The target is a bacterial protein containing an HTH cro/C1-type domain, a helix-turn-helix fold commonly associated with DNA binding.

Target sequence: MKKIETTDLKGFAEMMGVDYHLVLVKDQLIRKIKAECEKHQISQRKLAKRVPGLTHDRVSKIFNGQVGHMTVDKLIEILSHLDITAHITFEESEAA

The site spans helical residues, including Asp8, Leu9, Phe12, Met16, Tyr20 and Val23, and loop residues, including Met1, Ile4, Val18 and Gly65 to His69.

The binder is a 69-residue miniprotein with this starting sequence: SMSGATLEEKIEFLEQAVDFHERMEANAKIAFGSEEDIERVKRIARAKLIKRAGDDPELLEALLKAIAN

Co-folded model of the target and the binder:
Amino acid sequence: MKKIETTDLKGFAEMMGVDYHLVLVKDQLIRKIKAECEKHQISQRKLAKRVPGLTHDRVSKIFNGQVGHMTVDKLIEILSHLDITAHITFEESEAA
Amino acid sequence: SMSGATLEEKIEFLEQAVDFHERMEANAKIAFGSEEDIERVKRIARAKLIKRAGDDPELLEALLKAIAN
């Protein structure tokens, strides 16, 4: 039986002509935000109240994974209000 | 194409098609900010699945119902 190949985020980014690394970073940030809210039982309403300038509508979109309009800066700011400091690490490309 | 596929193979195709369509939508939400772009990706995913289903009206109807979110 032939399977439909599953489109991962990298394959999707290549198909649609978007920057995979930017999309990957945003995906990682929203996953961490959602995980911290679950871990500490912070509701979407409570998150919106905790982060200045963050509306409930925008929180709802984050929890639906709809973050295409959001900047990395804003996502990092949201994490800081959850007492999470984002650290950057670098991975060098494999030499051919 | 699912031309000549068994009933079991068609059922598995429909299950995989729903998963594929859902994954494409999820990726679109991360990558794009507008509903227009997200809908465009969903149309692309649907078109790929229709092409894979082939010329089988019953399978095509089942496919379109399965991904009609």

Every structure and binding outcome here is a prediction from a modeled interface, not a measurement. Mutations always refer to the binder, and each trial is compared with the working design, the best so far. Initially that is the starting sequence, which the model cannot place reliably on the target.

## Trial 1: Positions 13, 23 and 31

Q: What happens to binding when the binder carries F13M+R23H+A31K?

A: Binding probably deteriorates. All three mutations lie in the first helix, but neither version has a dependable pose, so contacts cannot explain the loss.

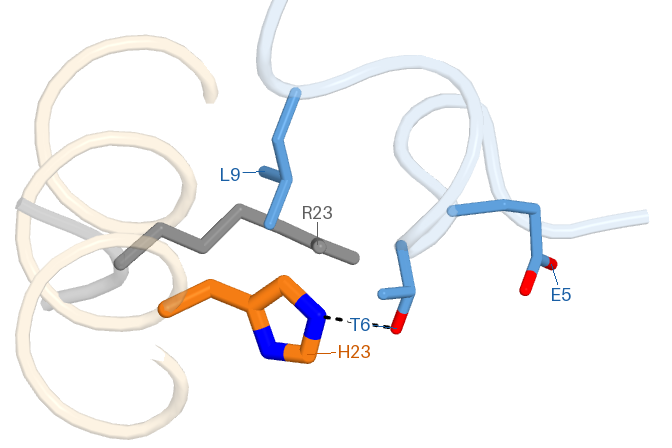
R23H near target Glu5, Thr6 and Leu9, with the old binder laid onto the new pose; close-ups show old side chains gray, new ones orange and target residues blue. Throughout, dashed lines are the polar contacts of just the one model drawn; the discussion ignores those that don't recur across predictions.

## Trial 2: Position 27

Q: Does the N27K variant bind more tightly than the working design?

A: No, it is predicted to bind less tightly. A long, positive side chain replaces a short amide in the first helix. The binder's placement remains uncertain, leaving the cause open.

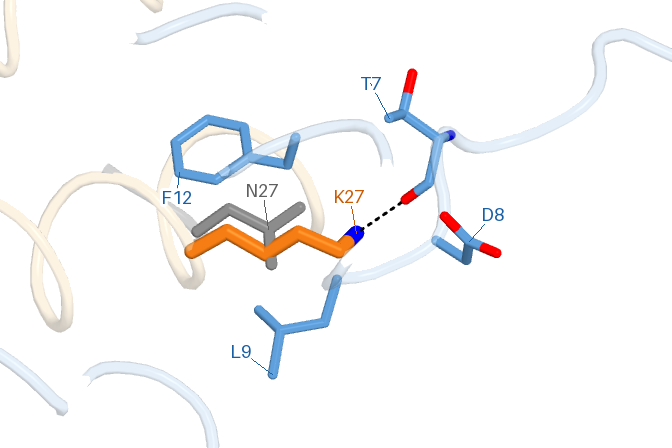
N27K with target Thr7, Asp8, Leu9 and Phe12.

## Trial 3: Position 2

Q: Does M2E render the binder less effective?

A: No; it is predicted to be about equally effective. This loop position near the binder's N-terminus gains a negative charge, with the pose still unresolved.

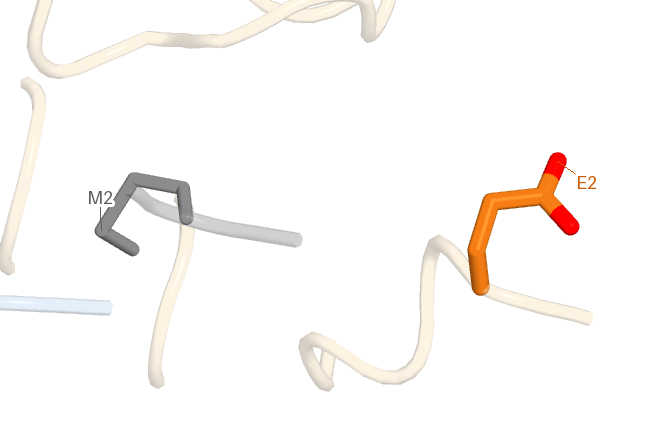
M2E, with the old binder laid onto the new pose and no target residue close enough to draw.

## Trial 4: Positions 32, 48 and 52

Q: How does binding respond to F32N+K48Y+R52W?

A: It probably weakens. The loop between the first two helices loses an aromatic ring, and the second helix trades two positive charges for rings. Without a reliable pose, none of these can be singled out.

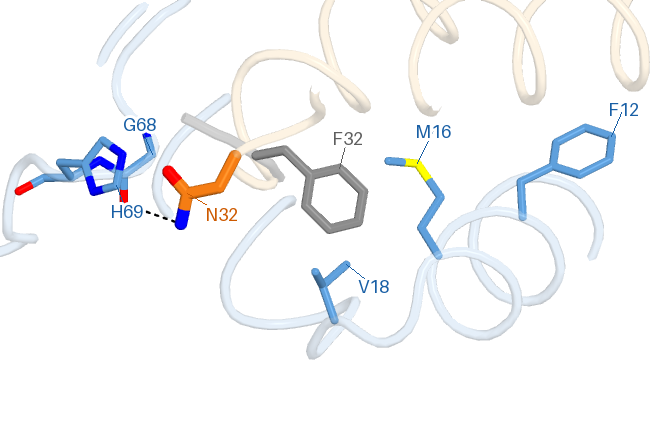
F32N with target Phe12, Met16, Val18, Gly68 and His69.

## Trial 5: Position 40

Q: Does R40Q give a tighter hold on the target?

A: No, the predicted hold is about the same. The neutral glutamine, in the second helix, makes no consistent target contact. The working design keeps Arg40.

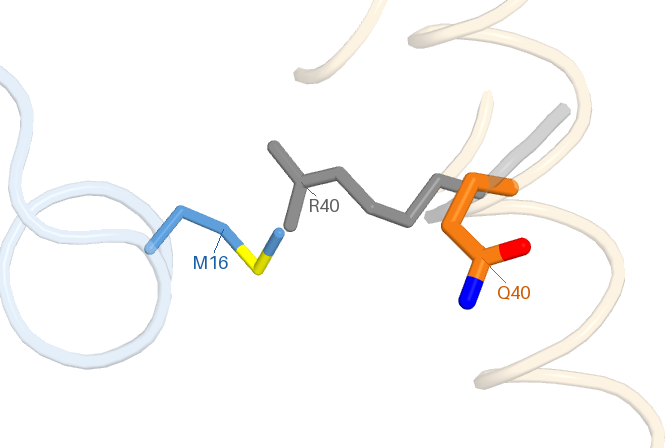
R40Q with target Met16.

## Trial 6: Position 38

Q: Does I38N make the binder less effective?

A: No, more effective, by prediction. A polar amide replaces a hydrophobic side chain in the second helix, yet Asn38 has no lasting contact with the target to account for the gain. I38N enters the working design.

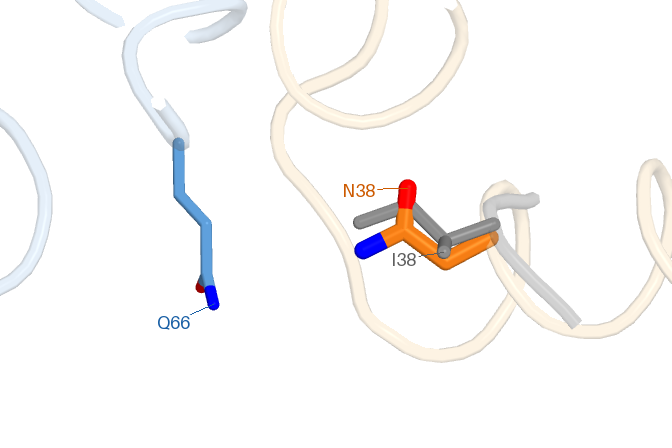
I38N with target Gln66.

## Trial 7: Position 33

Q: What happens to binding with G33D?

A: It probably deteriorates. The binder's loop residue Gly33 grazes target Gly68 and His69, whereas the aspartate variant has no dependable pose. This arrangement of the loop may accommodate a charged side chain poorly.

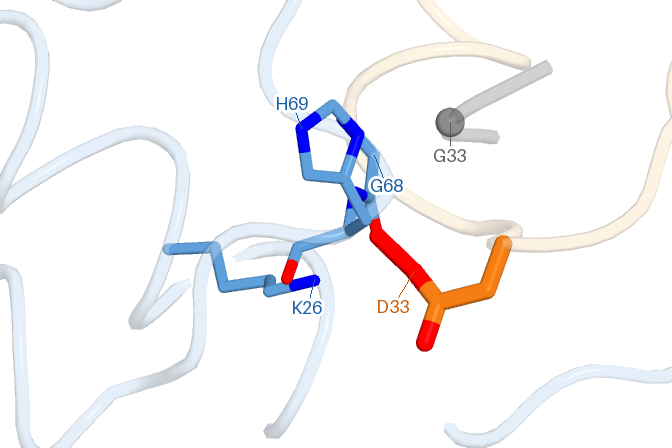
G33D with target Lys26, Gly68 and His69.

## Trial 8: Positions 24, 38 and 44

Q: Does the M24A+N38I+I44A variant bind more tightly?

A: Yes, far more tightly in the model, and the pose shifts. In the binder's first helix, Met24 lay against target Thr7, Phe12 and Met15; Ala24 touches only Phe12. In the second helix, Ile44 contacted target Met16, while Ala44 reaches both Phe12 and Met16. The restored Ile38 just brushes target Gln66.

Binder Phe20 now meets target Leu9 and Phe12, and binder Arg23 meets Leu9. Binder Asn27 gives up those two residues and its hydrogen bond to the target's Thr7 backbone.

The two alanines plausibly make room for target Phe12 to settle between the helices, though neither is tested alone. This variant becomes the working design.

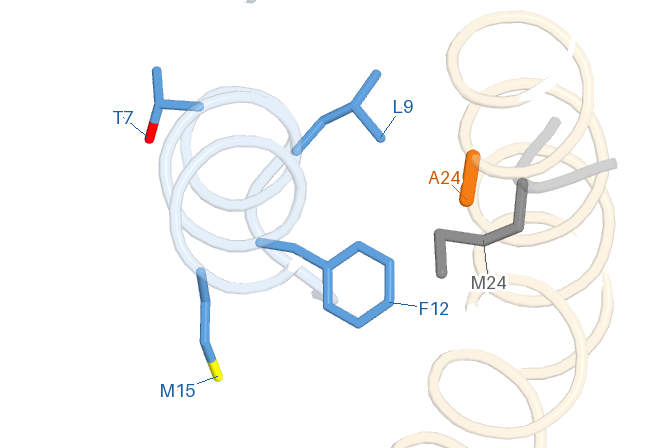
M24A with target Thr7, Leu9, Phe12 and Met15.

## Trial 9: Position 33

Q: Does G33D render this new working design less effective?

A: No; predicted binding is about equal. The backbone of binder Gly33 hydrogen-bonds to target His69. With Asp33, the backbone bonds to target Gln66 instead, and the residue rests against His69. The exchange appears even, so a mutation's effect can depend on the surrounding pose. Gly33 stays.

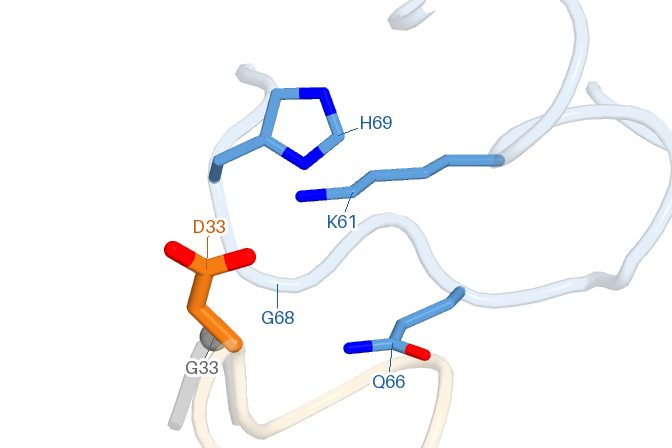
G33D with target Lys61, Gln66, Gly68 and His69.

## Trial 10: Position 27

Q: What happens to binding when the binder carries N27T?

A: Binding probably improves. Binder Asn27 touches target Val23, and Thr27 keeps that contact while adding target Tyr20. Threonine is compact and carries a methyl group, which likely suits this hydrophobic patch better than an amide does. N27T is carried forward.

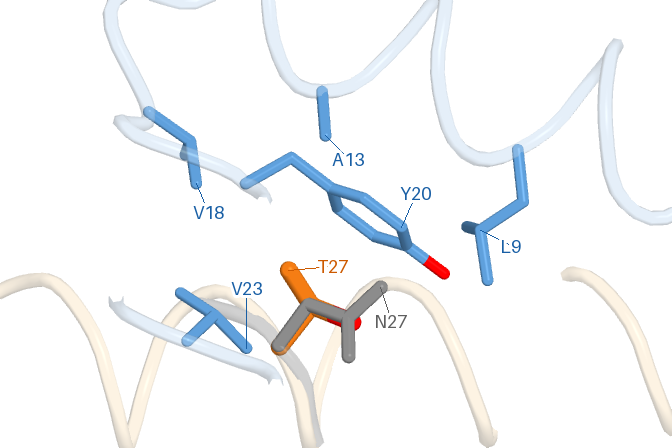
N27T with target Leu9, Ala13, Val18, Tyr20 and Val23.

## Trial 11: Position 30

Q: Does the I30V variant bind more tightly?

A: No, it is expected to bind less tightly. Near the end of the binder's first helix, Ile30 contacts target Val23, Lys26, Asp27, Ile30 and Val67. Valine, one carbon smaller, no longer reaches the target's Asp27 or Ile30.

It keeps the backbone hydrogen bond to target Gly68 and adds one to Gly65, while binder Ile38 settles against target Gln66. These gains apparently cannot repay the looser fit.

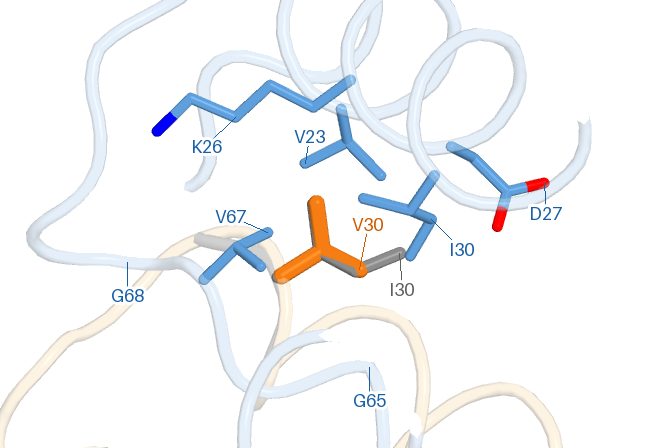
I30V with target Val23, Lys26, Asp27, Ile30, Gly65, Val67 and Gly68.

## Trial 12: Positions 12, 32 and 38

Q: Does E12W+F32Y+I38K make the binder less effective?

A: Yes, much less effective, by prediction. Beforehand, binder Glu12 contacts target Met1, Phe32 lies against target Val18, and Ile38 skims target Gln66. Afterward no reliable pose remains. The added bulk, hydroxyl or positive charge could each be responsible.

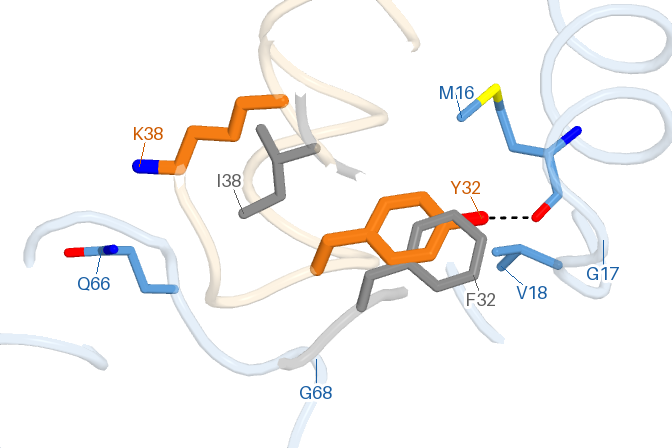
F32Y and I38K with target Met16, Gly17, Val18, Gln66 and Gly68.

## Trial 13: Position 23

Q: How does binding respond to R23F?

A: It probably deteriorates sharply. Like Arg23, the binder's Phe23 contacts target Leu9, and it also reaches Tyr20. However, binder Thr27 loses Tyr20, Glu9 loses target Met1, and Gln16 loses its hydrogen bond to the target's Ile4 backbone. The rigid ring seems to gain its contact by unsettling the rest of the first helix.

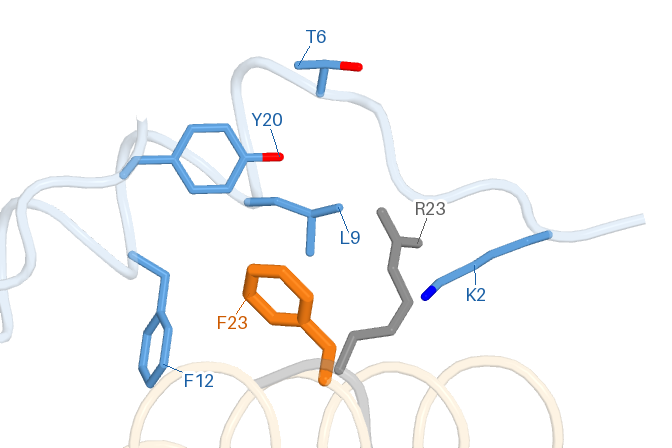
R23F with target Lys2, Thr6, Leu9, Phe12 and Tyr20.

## Trial 14: Positions 27, 32 and 35

Q: Does the T27I+F32G+E35S variant bind more tightly?

A: No, far less tightly in the model. Binder Ile27 keeps target Val23 but exchanges Tyr20 for Leu9, Phe12 and Ala13. Gly32 gives up target Val18, only grazing Met16 and Gly68. Ser35, in the second helix, lacks the hydrogen bond that Glu35 makes to target Gln66.

Elsewhere, new contacts form with target Asp8 and Met16, but the binder's first helix loses its links to target Met1, Ile4 and Gln66. The interface appears to loosen at both ends, though no single mutation can be blamed.

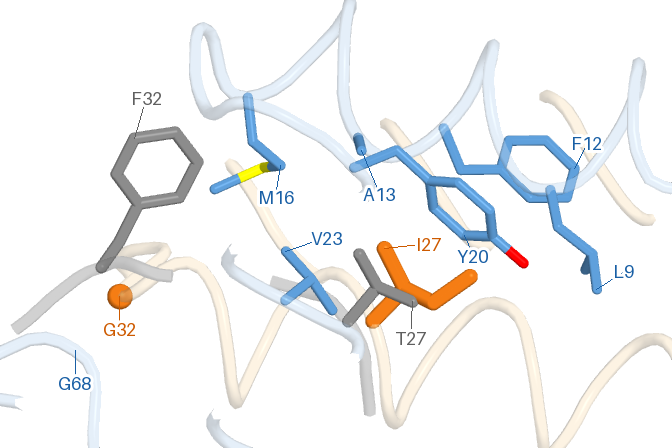
T27I and F32G with target Leu9, Phe12, Ala13, Met16, Tyr20, Val23 and Gly68.

## Trial 15: Position 27

Q: Does T27F render the binder less effective?

A: Yes, it is predicted to be far less effective. Binder Thr27 fits against target Tyr20 and Val23, but with phenylalanine the model cannot place the binder reliably. The space probably suits a compact group and cannot take a ring.

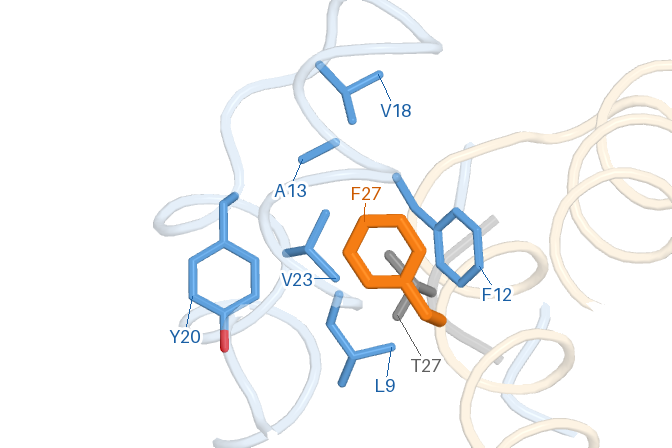
T27F with target Leu9, Phe12, Ala13, Val18, Tyr20 and Val23.

## Trial 16: Position 31

Q: What happens to binding with A31T?

A: It probably falls steeply. Both residues touch target Val18 from the end of the binder's first helix. Although binder Ile38 gains contact with target Gln66, binder Glu9, Thr27 and Ile30 lose target Met1, Tyr20 and Ile30, respectively. The larger, branched side chain may wedge the helix away.

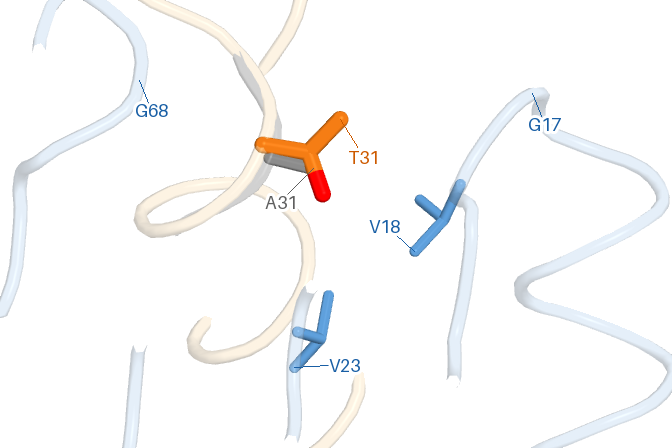
A31T with target Gly17, Val18, Val23 and Gly68.

## Trial 17: Positions 13, 31 and 45

Q: Does the F13L+A31V+A45K variant bind more tightly?

A: No, predicted binding is far weaker. In the working design, binder Phe13 brushes target Met1, Ala31 meets Val18, and Ala45 meets Phe12. The variant has no dependable pose. Enlarging two alanines at hydrophobic contacts may cause crowding, but the three effects cannot be separated.

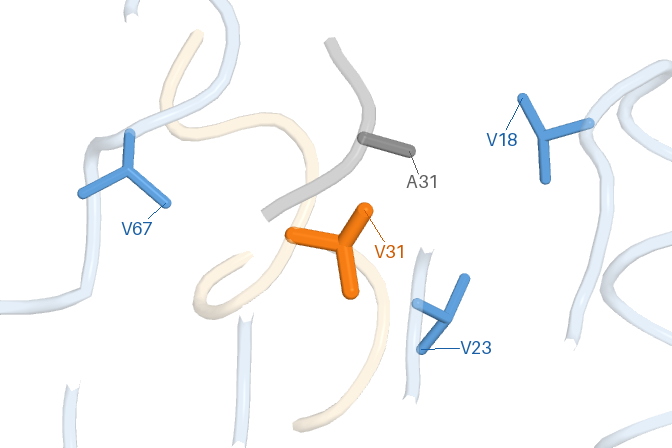
A31V with target Val18, Val23 and Val67.

## What the target wants

The best design is the one from trial 10, carrying M24A+N27T+I44A. It has a confidently modeled interface and is predicted to bind far better than the start.

Final sequence: SMSGATLEEKIEFLEQAVDFHERAEATAKIAFGSEEDIERVKRAARAKLIKRAGDDPELLEALLKAIAN

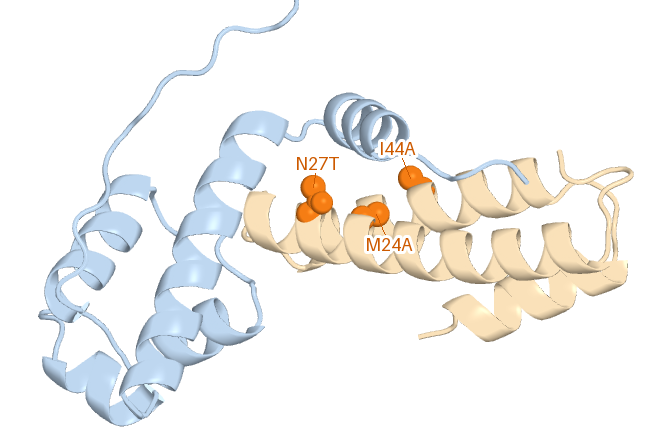
The final complex, with the target pale blue, the binder pale orange and side chains that differ from the start as orange spheres.

The predictions favor a close hydrophobic fit around target Phe12 and Met16. Binder Phe20, Ala24, Val41, Ala44 and Ala45 supply it, with small side chains at 24 and 44 favored as a pair. Nearby, they favor compact threonine at 27 against target Tyr20 and Val23, isoleucine's full reach at 30, and alanine at 31, which joins Phe32 against target Val18.

Polar contacts border this core, although most are not tested individually. Binder Gln16 and Arg40 hydrogen-bond to the backbone of target Ile4 and Met16, respectively, and Glu35 bonds to target Gln66. The backbone at binder positions 29 and 30 pairs with the target's loop at Val67 and Gly68, while binder Lys48 and Arg52 form salt bridges with target Asp8.

The predictions argue against phenylalanine at 23 or 27, a shorter side chain at 30, and extra bulk at 31. A new local contact appears to help only when the rest of the binder stays seated.